Nanobody against a T-DNA type IV secretion channel protein: what each mutation did at the interface

The residue that stands out at this site is an arginine. It sits on a helix whose exposed face is otherwise largely greasy, with a tyrosine and a phenylalanine close by and a leucine- and proline-rich stretch across from it. A binder here has to cover a lot of hydrophobic surface and also deal with one strong positive charge. The target is the inner membrane protein that forms the channel for type IV secretion of the T-DNA complex, from Alphaproteobacteria, and the sequence below may be only one domain of it. The binder is a nanobody.

No one measured binding for any of this: the structures and the effects of the mutations are all computed predictions.

Target: MAALTPLKTVEPFVIRVDRATGAVDVARGLSAESGPVQYEEAVSKYFLARYVRAREGYLDAAARENFRLVSILSGPEAQQRWAEQFRGTNPSSPQNLYGPQAEAVASIRTVAFINPEVATVRYRLTVRRAHQSEQSDWIATIRFAYSRAPLTEADRLLNPLGFQVLSYRSDPEVIP
Starting nanobody: EVQLVESGGGLVQAGGSLRLSCVASGITIENNLMAWYRQPPGNERDWVATILFKATNYADSVKGRFTVSRDNAKNTLYLQMNSLEPEDTATYYCWDFDSKIWGQGTLVTVSS

Predicted complex (target, then binder):
């Protein structure tokens, strides 16, 4: 019966820890010397949804801001791949696919966690051109982590917890 | 209309404490990424603290002295400031990342 002892230190200090406030969060916060930092799933859902909306949506007037947001929420390798995809000389880049007259909106349907470091995000992409509207369903598979790496003050406005996408792949969701 | 209204600032002696409040209307802060910033006289705004659900993060200059929290029932964000130093003198603002709205600020003056 030894395994059942950790029964109720959980009370733990819920109240006391909340006033010290960060005791739990500090233990689970960003760390350069420790193992991976993890937050509750709701925090990761927030950033994953924000990432997918910015990466897969398109409005020409906001394209630069969204490019920067996706970049700041990406680790170095994913950031490089994103920059290559977004380059104006790439015929498949969002600005070339959509142009100034089209608008794409990614509506998040679900965020599911395969494990603490990998999520799937199902979203519907609605693309409007003039008086036409098309919808398609997609599933993004995202590996992510939280980093302590230093950030500029401007970057901290967008990524105060150090969220990073490490790999990203989006595929059409085939519906029979 | 989204509004954020800070209060609780004032004059305090070094070593003292204050609690700032930011009352939100037009949004529900429970699920929002929120932050406190401060602007020292004649300087740019500096980040102080961030909260999302139970996750928090702090600028190095305030770690261990300041605590960000919220009361979802009152739709209010708090900043508990302890062991205040003259360098903490600034106008303090709350910030909502989704609506990109600042409050009007509340002045904190820490005397020697």
């Amino acid at each position: 019966m030894a395994a059942l002892t950790p029964l109720k230190t959980v009370e733990p200090f819920v109240i006391r820890v909340d006033r010290a406030t960060g005791a739990v969060d500090v233990a689970r916060g960003l760390s350069a010397e420790s193992g991976p930092v993890q937050y509750e799933e709701a925090v990761s859902k927030y950033f994953l949804a924000r990432y997918v909306r910015a990466r897969e949506g398109y409005l020409d007037a906001a394209a630069r801001e969204n490019f920067r947001l996706v970049s700041i929420l990406s680790g170095p390798e994913a950031q490089q791949r994103w920059a290559e995809q977004f380059r104006g000389t790439n015929p498949s880049s969002p600005q070339n696919l959509y142009g100034p007259q089209a608008e794409a909106v990614a509506s998040i349907r679900t965020v599911a966690f395969i494990n603490p470091e990998v999520a799937t995000v199902r979203y519907r992409l609605t693309v409007r051109r003039a008086h036409q509207s098309e919808q398609s369903d997609w599933i993004a598979t995202i590996r992510f982590a939280y980093s302590r790496a230093p950030l500029t003050e401007a970057d901290r406005l967008l990524n105060p917890l150090g969220f990073q996408v490490l790999s990203y792949r989006s595929d059409p969701e085939v519906i029979p | 209309e989204v509004q954020l209204v800070e209060s609780g600032g004032g004059l305090v002696q070094a070593g003292g404490s204050l609690r700032l409040s930011c009352v939100a209307s037009g949004i529900t802060i429970e699920n929002n990424l929120m932050a406190w910033y401060r602007q020292p006289p004649g300087n740019e705004r500096d980040w102080v603290a961030t909260i999302l659900f139970k996750a928090t993060n702090y600028a190095d200059s305030v770690k261990g002295r300041f605590t960000v929290s919220r009361d979802n029932a009152k739709n209010t964000l708090y900043l508990q400031m302890n062991s205040l130093e003259p360098e903490d003198t600034a106008t303090y603002y709350c910030w909502d990342f989704d609506s990109k709205i600042w409050g009007q600020g509340t002045l904190v003056t820490v005397s020697s």

Numbering simply runs along each chain. The arginine is Arg50 of the target, with Tyr46 and Phe47 on the same helix. Leu157, Leu158, Pro160 and Leu161 form the greasy stretch, and Glu65 adds a negative charge.

In the starting model, binder Leu33, Leu52 and Phe53 covered the Ala42 to Phe47 side. Binder Phe97 lay on Leu157, Leu158 and Pro160. Binder Asp98 paired with Arg50 and hydrogen-bonded to Tyr46, while binder Lys100 paired with Glu65. Each trial changed the parent, meaning the best design so far, and a variant became the new parent only if it was predicted to be better.

The first trial combined Leu52→Gln and Tyr58→Phe, both in CDR2. So, the double variant versus the parent: it was predicted to bind far weaker, and the parent stayed. Leu52 had been resting against target Val43, Tyr46 and Phe47, whereas Tyr58 had no steady contact with the target. The model could not place the variant reliably, so there were no new contacts to read. A polar glutamine on that greasy patch is a plausible problem, but this pair alone can't assign the blame.

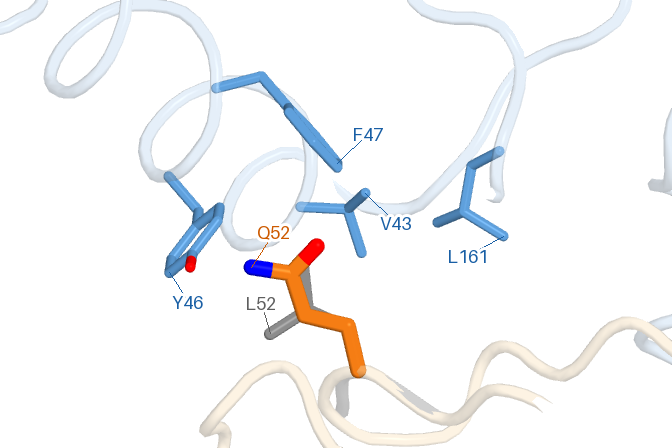
Leu52→Gln laid onto the earlier design's pose, near target Val43, Tyr46 and Phe47, with the old side chain gray, the new one orange and the target blue. In every panel, a dashed line is a polar contact in that particular model; a bond that most other predictions lack is treated as absent in the text.

Next came Phe97→Arg in CDR3. The mutation rendered the binder much less potent by prediction, and the parent was kept. Phe97 had covered target Leu157, Leu158 and Pro160, and the variant gave no trustworthy pose to replace those contacts. Arg50 was close enough to be paired with neighboring Asp98, so a likely reason is that another positive charge was unwelcome there.

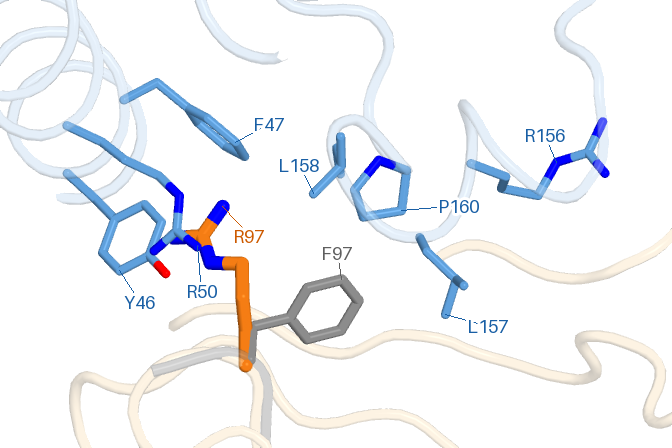
Phe97→Arg laid onto the earlier design's pose, with target Arg50, Leu157, Leu158 and Pro160 among the residues drawn.

The third trial put Phe53→Leu together with Phe97→Arg. From what the model said, the pair likely diminished binding, and by a large margin, so the parent did not change. Phe53 had been lying on target Ala42 and Val43. Again the binding mode came out too uncertain to interpret. Since Phe97→Arg was already predicted to be very damaging by itself, this trial says little about leucine at 53.

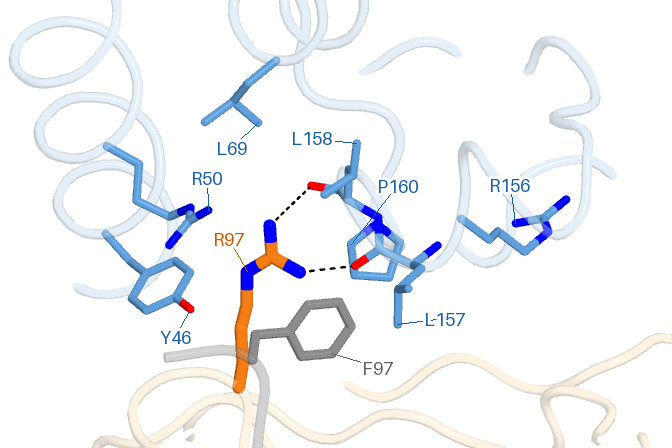
Phe97→Arg from the double variant, with target Arg50, Leu157, Leu158 and Pro160 among the residues drawn.

Leu52→Gln was then tried alone. With it made, recognition of the target was expected to deteriorate badly, and the parent stayed in place. This isolates the mutation from the first trial: glutamine at 52 was enough for a large predicted loss without any change at Tyr58. The likely reason is polarity, since Leu52 faced Val43, Tyr46 and Phe47, though no dependable new pose was available to confirm it.

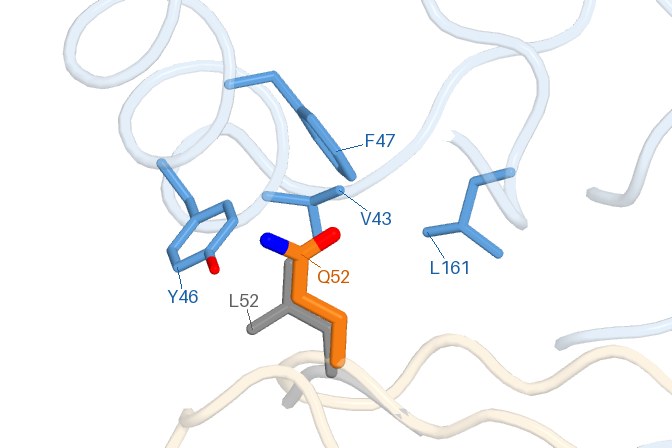
Leu52→Gln alone, laid onto the earlier design's pose, near target Val43, Tyr46 and Phe47.

The fifth trial made two CDR2 changes, Ala55→Val and Asn57→Ile. Binding to the target, given this pair, rose in the prediction, and the double variant became the new parent. Position 55 stayed against target Tyr39. Asn57 had used its side chain to hydrogen-bond to the backbone of Pro160; Ile57 instead lay against Pro160 and Leu161. The pose shifted, Trp95 gained a side-chain hydrogen bond to the backbone of Leu157, and the backbone of Lys54 lost its bond to Glu40. Extra greasy surface beside Pro160 and Leu161 probably helped, but the two mutations were never separated.

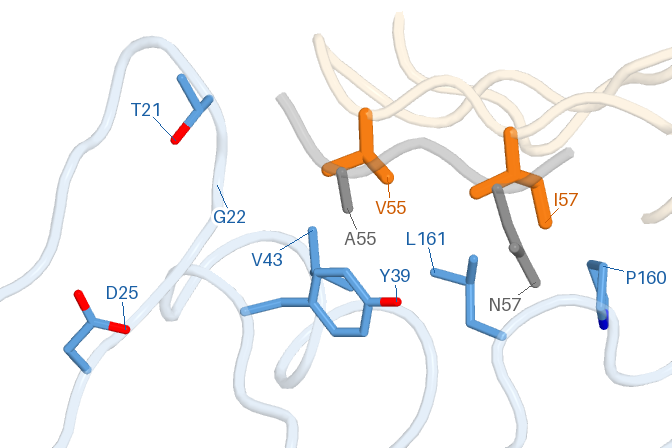
Ala55→Val and Asn57→Ile, with target Tyr39, Pro160 and Leu161 among the residues drawn.

On that parent, Phe53→Trp was tried. According to the structural model, it decreased binding to the target, so the parent was retained. Phe53 had touched both Ala42 and Val43, while Trp53 kept only Ala42. The pose moved, and Ile57 picked up a contact with target Asp25. The larger side chain may simply have fitted less well.

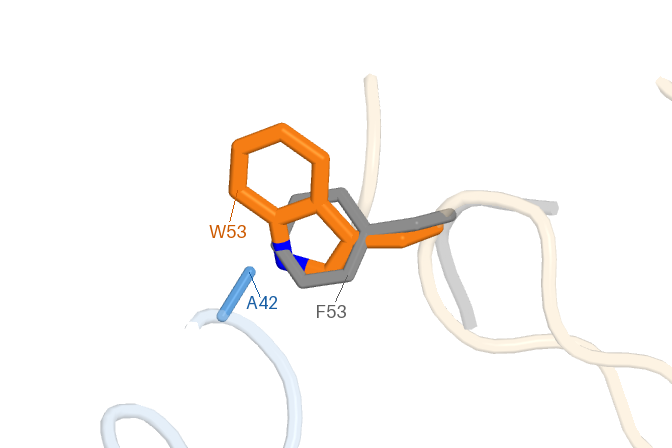
Phe53→Trp near target Ala42, with the old binder laid onto the new pose.

Then came Leu33→Phe with Phe97→Leu. So, this variant versus the parent: far weaker binding was predicted, and the parent stood. Leu33 in CDR1 had been covering Tyr46, Phe47 and Pro160. Phe97 had been on Leu157, Leu158 and Pro160, with its backbone hydrogen-bonded to Arg50. No believable pose emerged, and the trial can't say which change mattered more.

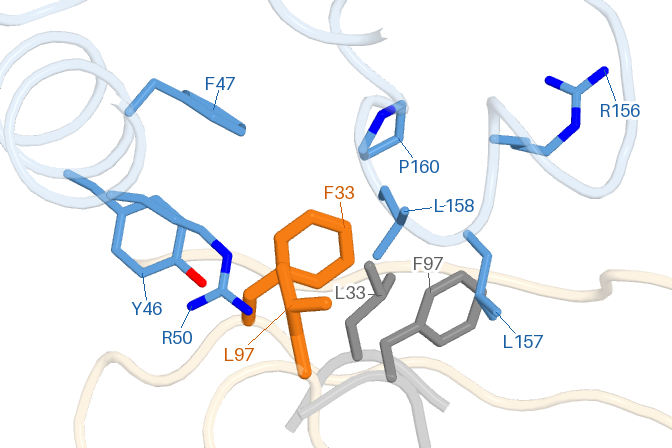
Leu33→Phe and Phe97→Leu, with target Tyr46, Phe47, Arg50, Leu158 and Pro160 among the residues drawn.

Phe53→Met and Lys54→Leu followed. Together they rendered the binder less potent by prediction, and the parent carried on. Met53 still reached Ala42 and Val43, and position 54 had no steady contact with the target either before or after. The pose shifted, but the listed contacts don't really explain the loss.

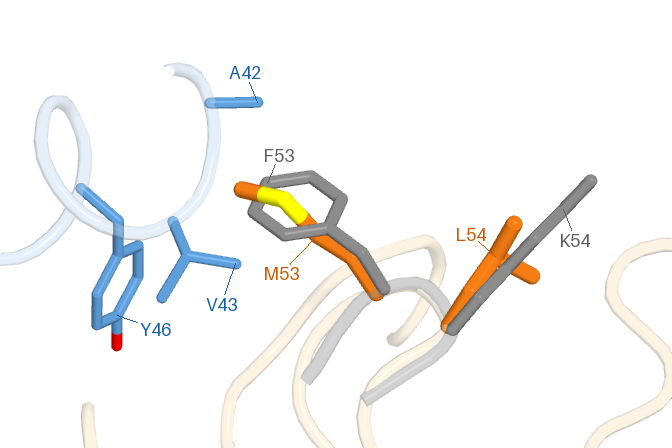
Phe53→Met and Lys54→Leu near target Ala42, Val43 and Tyr46, with the old binder laid onto the new pose.

The next pair was Leu33→Ile and Trp95→Lys. From what the model said, it likely diminished binding by a great deal, and the parent was unchanged. Trp95 had been lying on Leu157 and hydrogen-bonding to its backbone, while Leu33 covered Tyr46, Phe47 and Pro160. Swapping a large aromatic for a charged lysine against a leucine is a reasonable suspect, but the variant had no clear pose and the mutations were not tested apart.

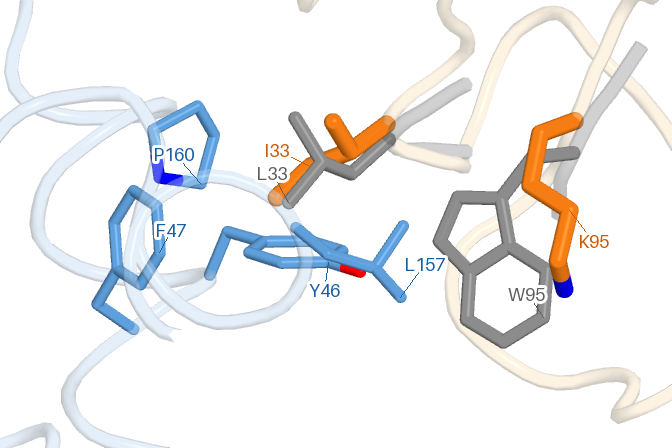
Leu33→Ile and Trp95→Lys, with target Tyr46, Phe47, Leu157 and Pro160 drawn.

Lys100→Val, in CDR3, was the tenth trial. With it made, recognition of the target was expected to deteriorate, and the parent was kept. Lys100 had formed a salt bridge with target Glu65; Val100 made no steady contact. The pose moved as well, and Trp95 lost its hydrogen bond to Leu157. Losing the positive charge opposite Glu65 is the likeliest reason.

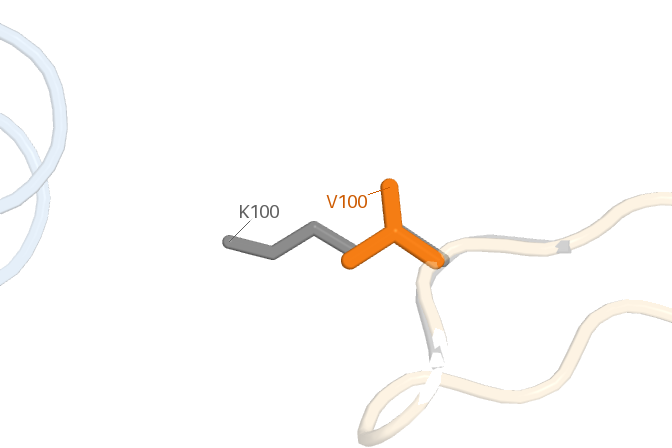
Lys100→Val with the old binder laid onto the new pose; no target residue is close enough to be drawn.

Leu33→Val was tested by itself. Binding to the target, given this mutation, dropped sharply in the prediction, so the parent remained. Leu33 had been in contact with Tyr46, Phe47 and Pro160, and the variant could not be positioned with any certainty. Valine is just as greasy but smaller, so a loss of reach seems likely.

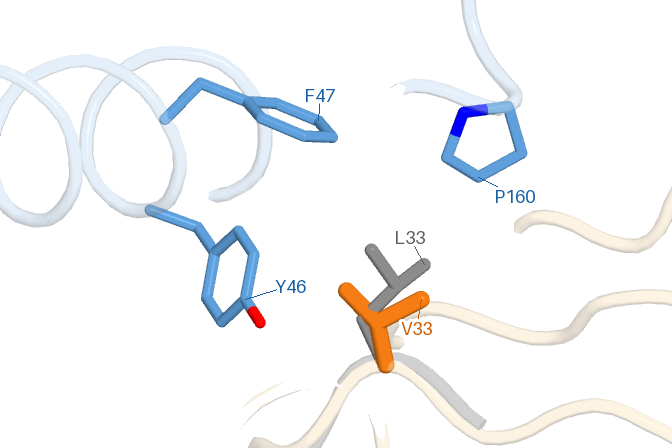
Leu33→Val laid onto the earlier design's pose, near target Tyr46, Phe47 and Pro160.

Position 100 came up again with Lys100→Arg. According to the structural model, this increased binding to the target, and the variant became the new parent. The contacts give no tidy explanation. In the shifted pose Arg100 lay on Leu158, and the salt bridge to Glu65 was not seen. Phe97 moved too, gaining Tyr46 and giving up Leu157. The positive charge was at least preserved.

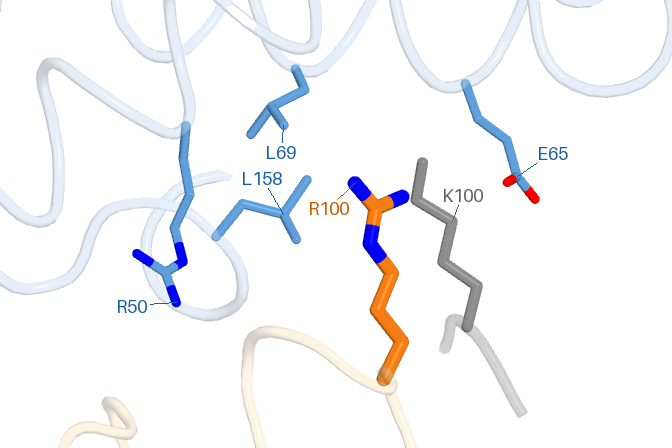
Lys100→Arg, with target Arg50, Glu65, Leu69 and Leu158 drawn.

Asn32→Ser and Asp98→Ala were next, made together. So, this variant versus the parent: it was predicted to bind weaker, and the parent held. Asn32 had only a marginal contact with Tyr46. Asp98 had paired with Arg50 and hydrogen-bonded to Tyr46, and Ala98 kept only faint contact with either. Phe97 swung back onto Leu157 and Pro160, leaving Tyr46 and Leu69, while Ile57 lost Pro160. The missing negative charge near Arg50 is the obvious candidate.

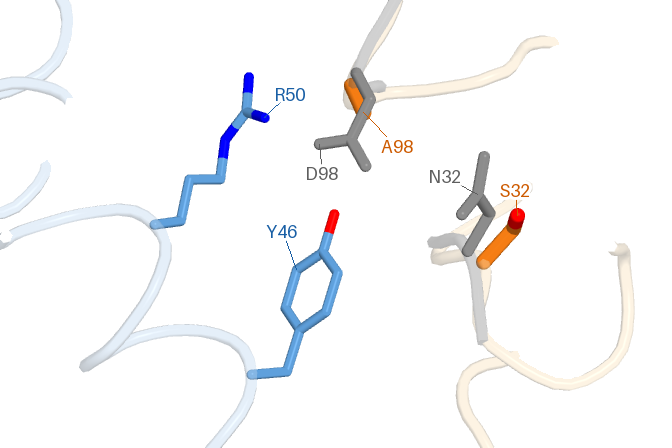
Asn32→Ser and Asp98→Ala near target Tyr46 and Arg50.

Asp98→Ala was then made alone. The mutation rendered the binder less potent by prediction, leaving the parent as it was. So the loss did not need the change at Asn32. The salt bridge and the Tyr46 hydrogen bond were gone, and Arg100 now sat near Arg50, like charge against like. Arg50 probably needed its negative partner.

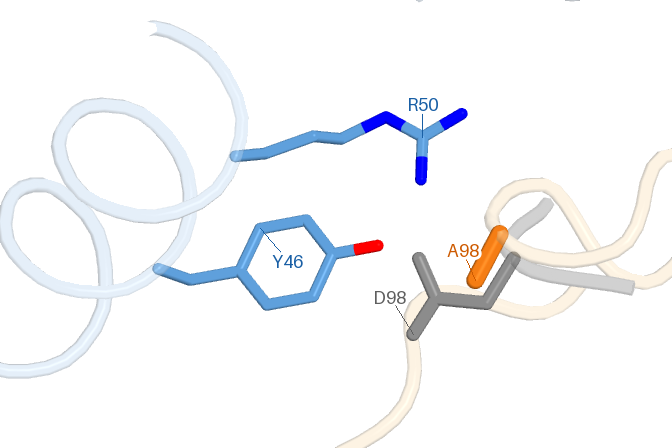
Asp98→Ala near target Tyr46 and Arg50.

The fifteenth trial paired Phe53→Gly with Arg100→Glu. From what the model said, it likely diminished binding severely, and the parent stayed. Phe53 had covered Ala42 and Val43, and Arg100 had lain on Leu158. Glycine removes the side chain entirely, and glutamate puts a negative charge in the neighborhood of Glu65. Either could hurt, but the pose was unreliable and the effects can't be divided.

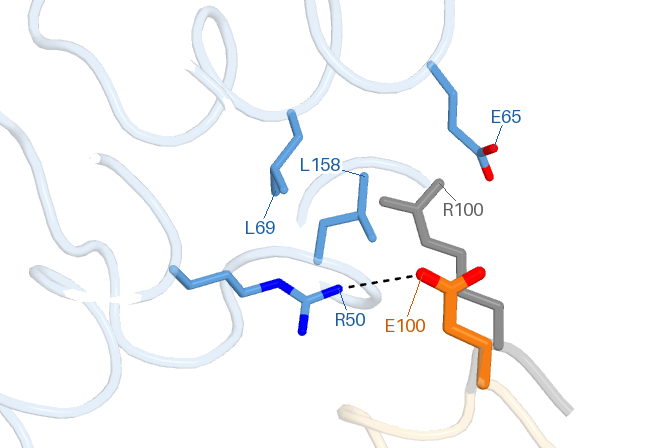
Arg100→Glu from the double variant, with target Arg50, Glu65, Leu69 and Leu158 drawn.

Phe97→Glu returned to a familiar position. With it made, recognition of the target was expected to improve, and this became the new parent. Phe97 had by now been touching Tyr46, Arg50, Leu69 and Leu158. Glu97 formed a salt bridge with Arg50 and a hydrogen bond to Tyr46, and still lay against Leu158. Val55 also gained Leu161, while Asp98 lost its bond to Tyr46. The opposite charge to Arg50 likely explains the gain, and it fits the poor prediction for arginine here.

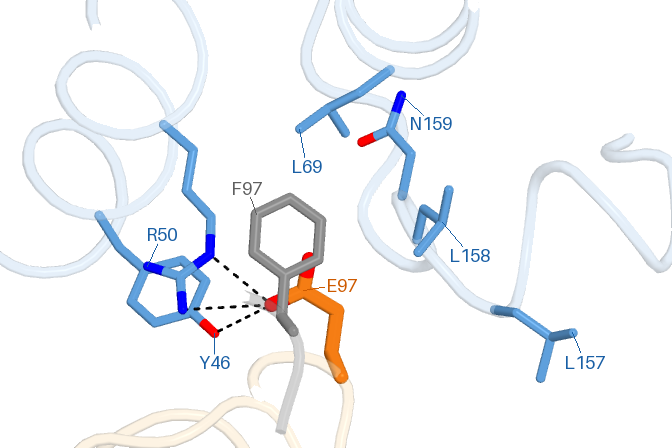
Phe97→Glu, with target Tyr46, Arg50, Leu69 and Leu158 among the residues drawn.

Phe53→Ile was tried on this parent. Binding to the target, given the mutation, dropped steeply in the prediction, and the parent was kept. Ile53 still touched Ala42 and Val43 but lost the contact Phe53 had made with Tyr46. Its smaller, non-aromatic side chain probably covered less of the surface.

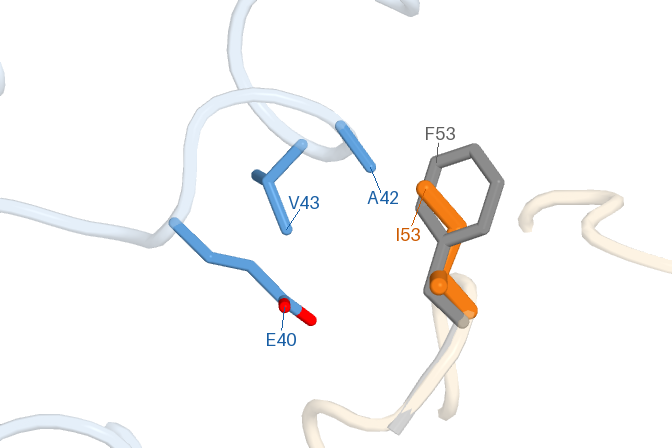
Phe53→Ile near target Glu40, Ala42 and Val43, with the old binder laid onto the new pose.

Last came Asn32→Ser with Asp98→Ala once more, now alongside Glu97. According to the structural model, the pair decreased binding to the target by a large amount, and the parent stood. Asp98's salt bridge with Arg50 disappeared, as did the hydrogen bond from Leu33's backbone to Tyr46. Glu97 apparently did not make Asp98 dispensable, although Asn32→Ser was not tested alone.

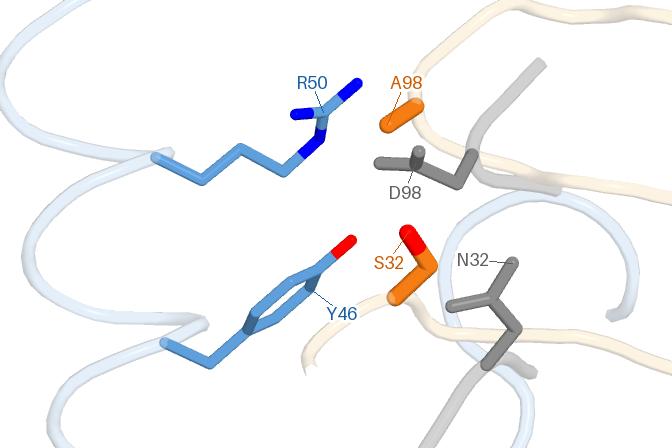
Asn32→Ser and Asp98→Ala near target Tyr46 and Arg50.

That leaves the Phe97→Glu variant as the overall best, carrying Ala55→Val, Asn57→Ile, Lys100→Arg and Phe97→Glu. It was predicted to bind far better than the start, with a confidently modelled interface. In this final model, Arg100 does pair with Glu65 while also lying on Leu158.

Final nanobody: EVQLVESGGGLVQAGGSLRLSCVASGITIENNLMAWYRQPPGNERDWVATILFKVTIYADSVKGRFTVSRDNAKNTLYLQMNSLEPEDTATYYCWDEDSRIWGQGTLVTVSS

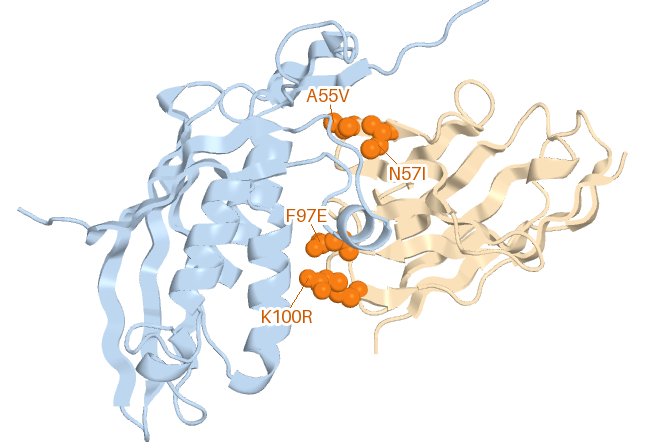
The whole final complex, target pale blue and binder pale orange, with the side chains that differ from the start as orange spheres.

So what does this target want from a binder? The predictions favor acidic side chains at 97 and 98 to engage Arg50. Arginine at 97 and alanine at 98 both looked bad. At 100 they favor a positive charge near Glu65, with arginine ahead of lysine; valine lost out, and glutamate fared very badly, though only alongside Phe53→Gly.

On the greasy side, keep leucine at 33 and 52. Valine at 33 and glutamine at 52 were each predicted to be very costly alone. Keep phenylalanine at 53: tryptophan and isoleucine both lost ground by themselves, and the other replacements were tested only in pairs. Valine at 55 and isoleucine at 57 are favored as a pair against Tyr39, Pro160 and Leu161. Trp95 is worth keeping for its contact with Leu157, though the evidence comes from one double mutation. Above all, avoid putting polar groups on the Val43, Tyr46 and Phe47 patch, or leaving Arg50 without its acidic partners.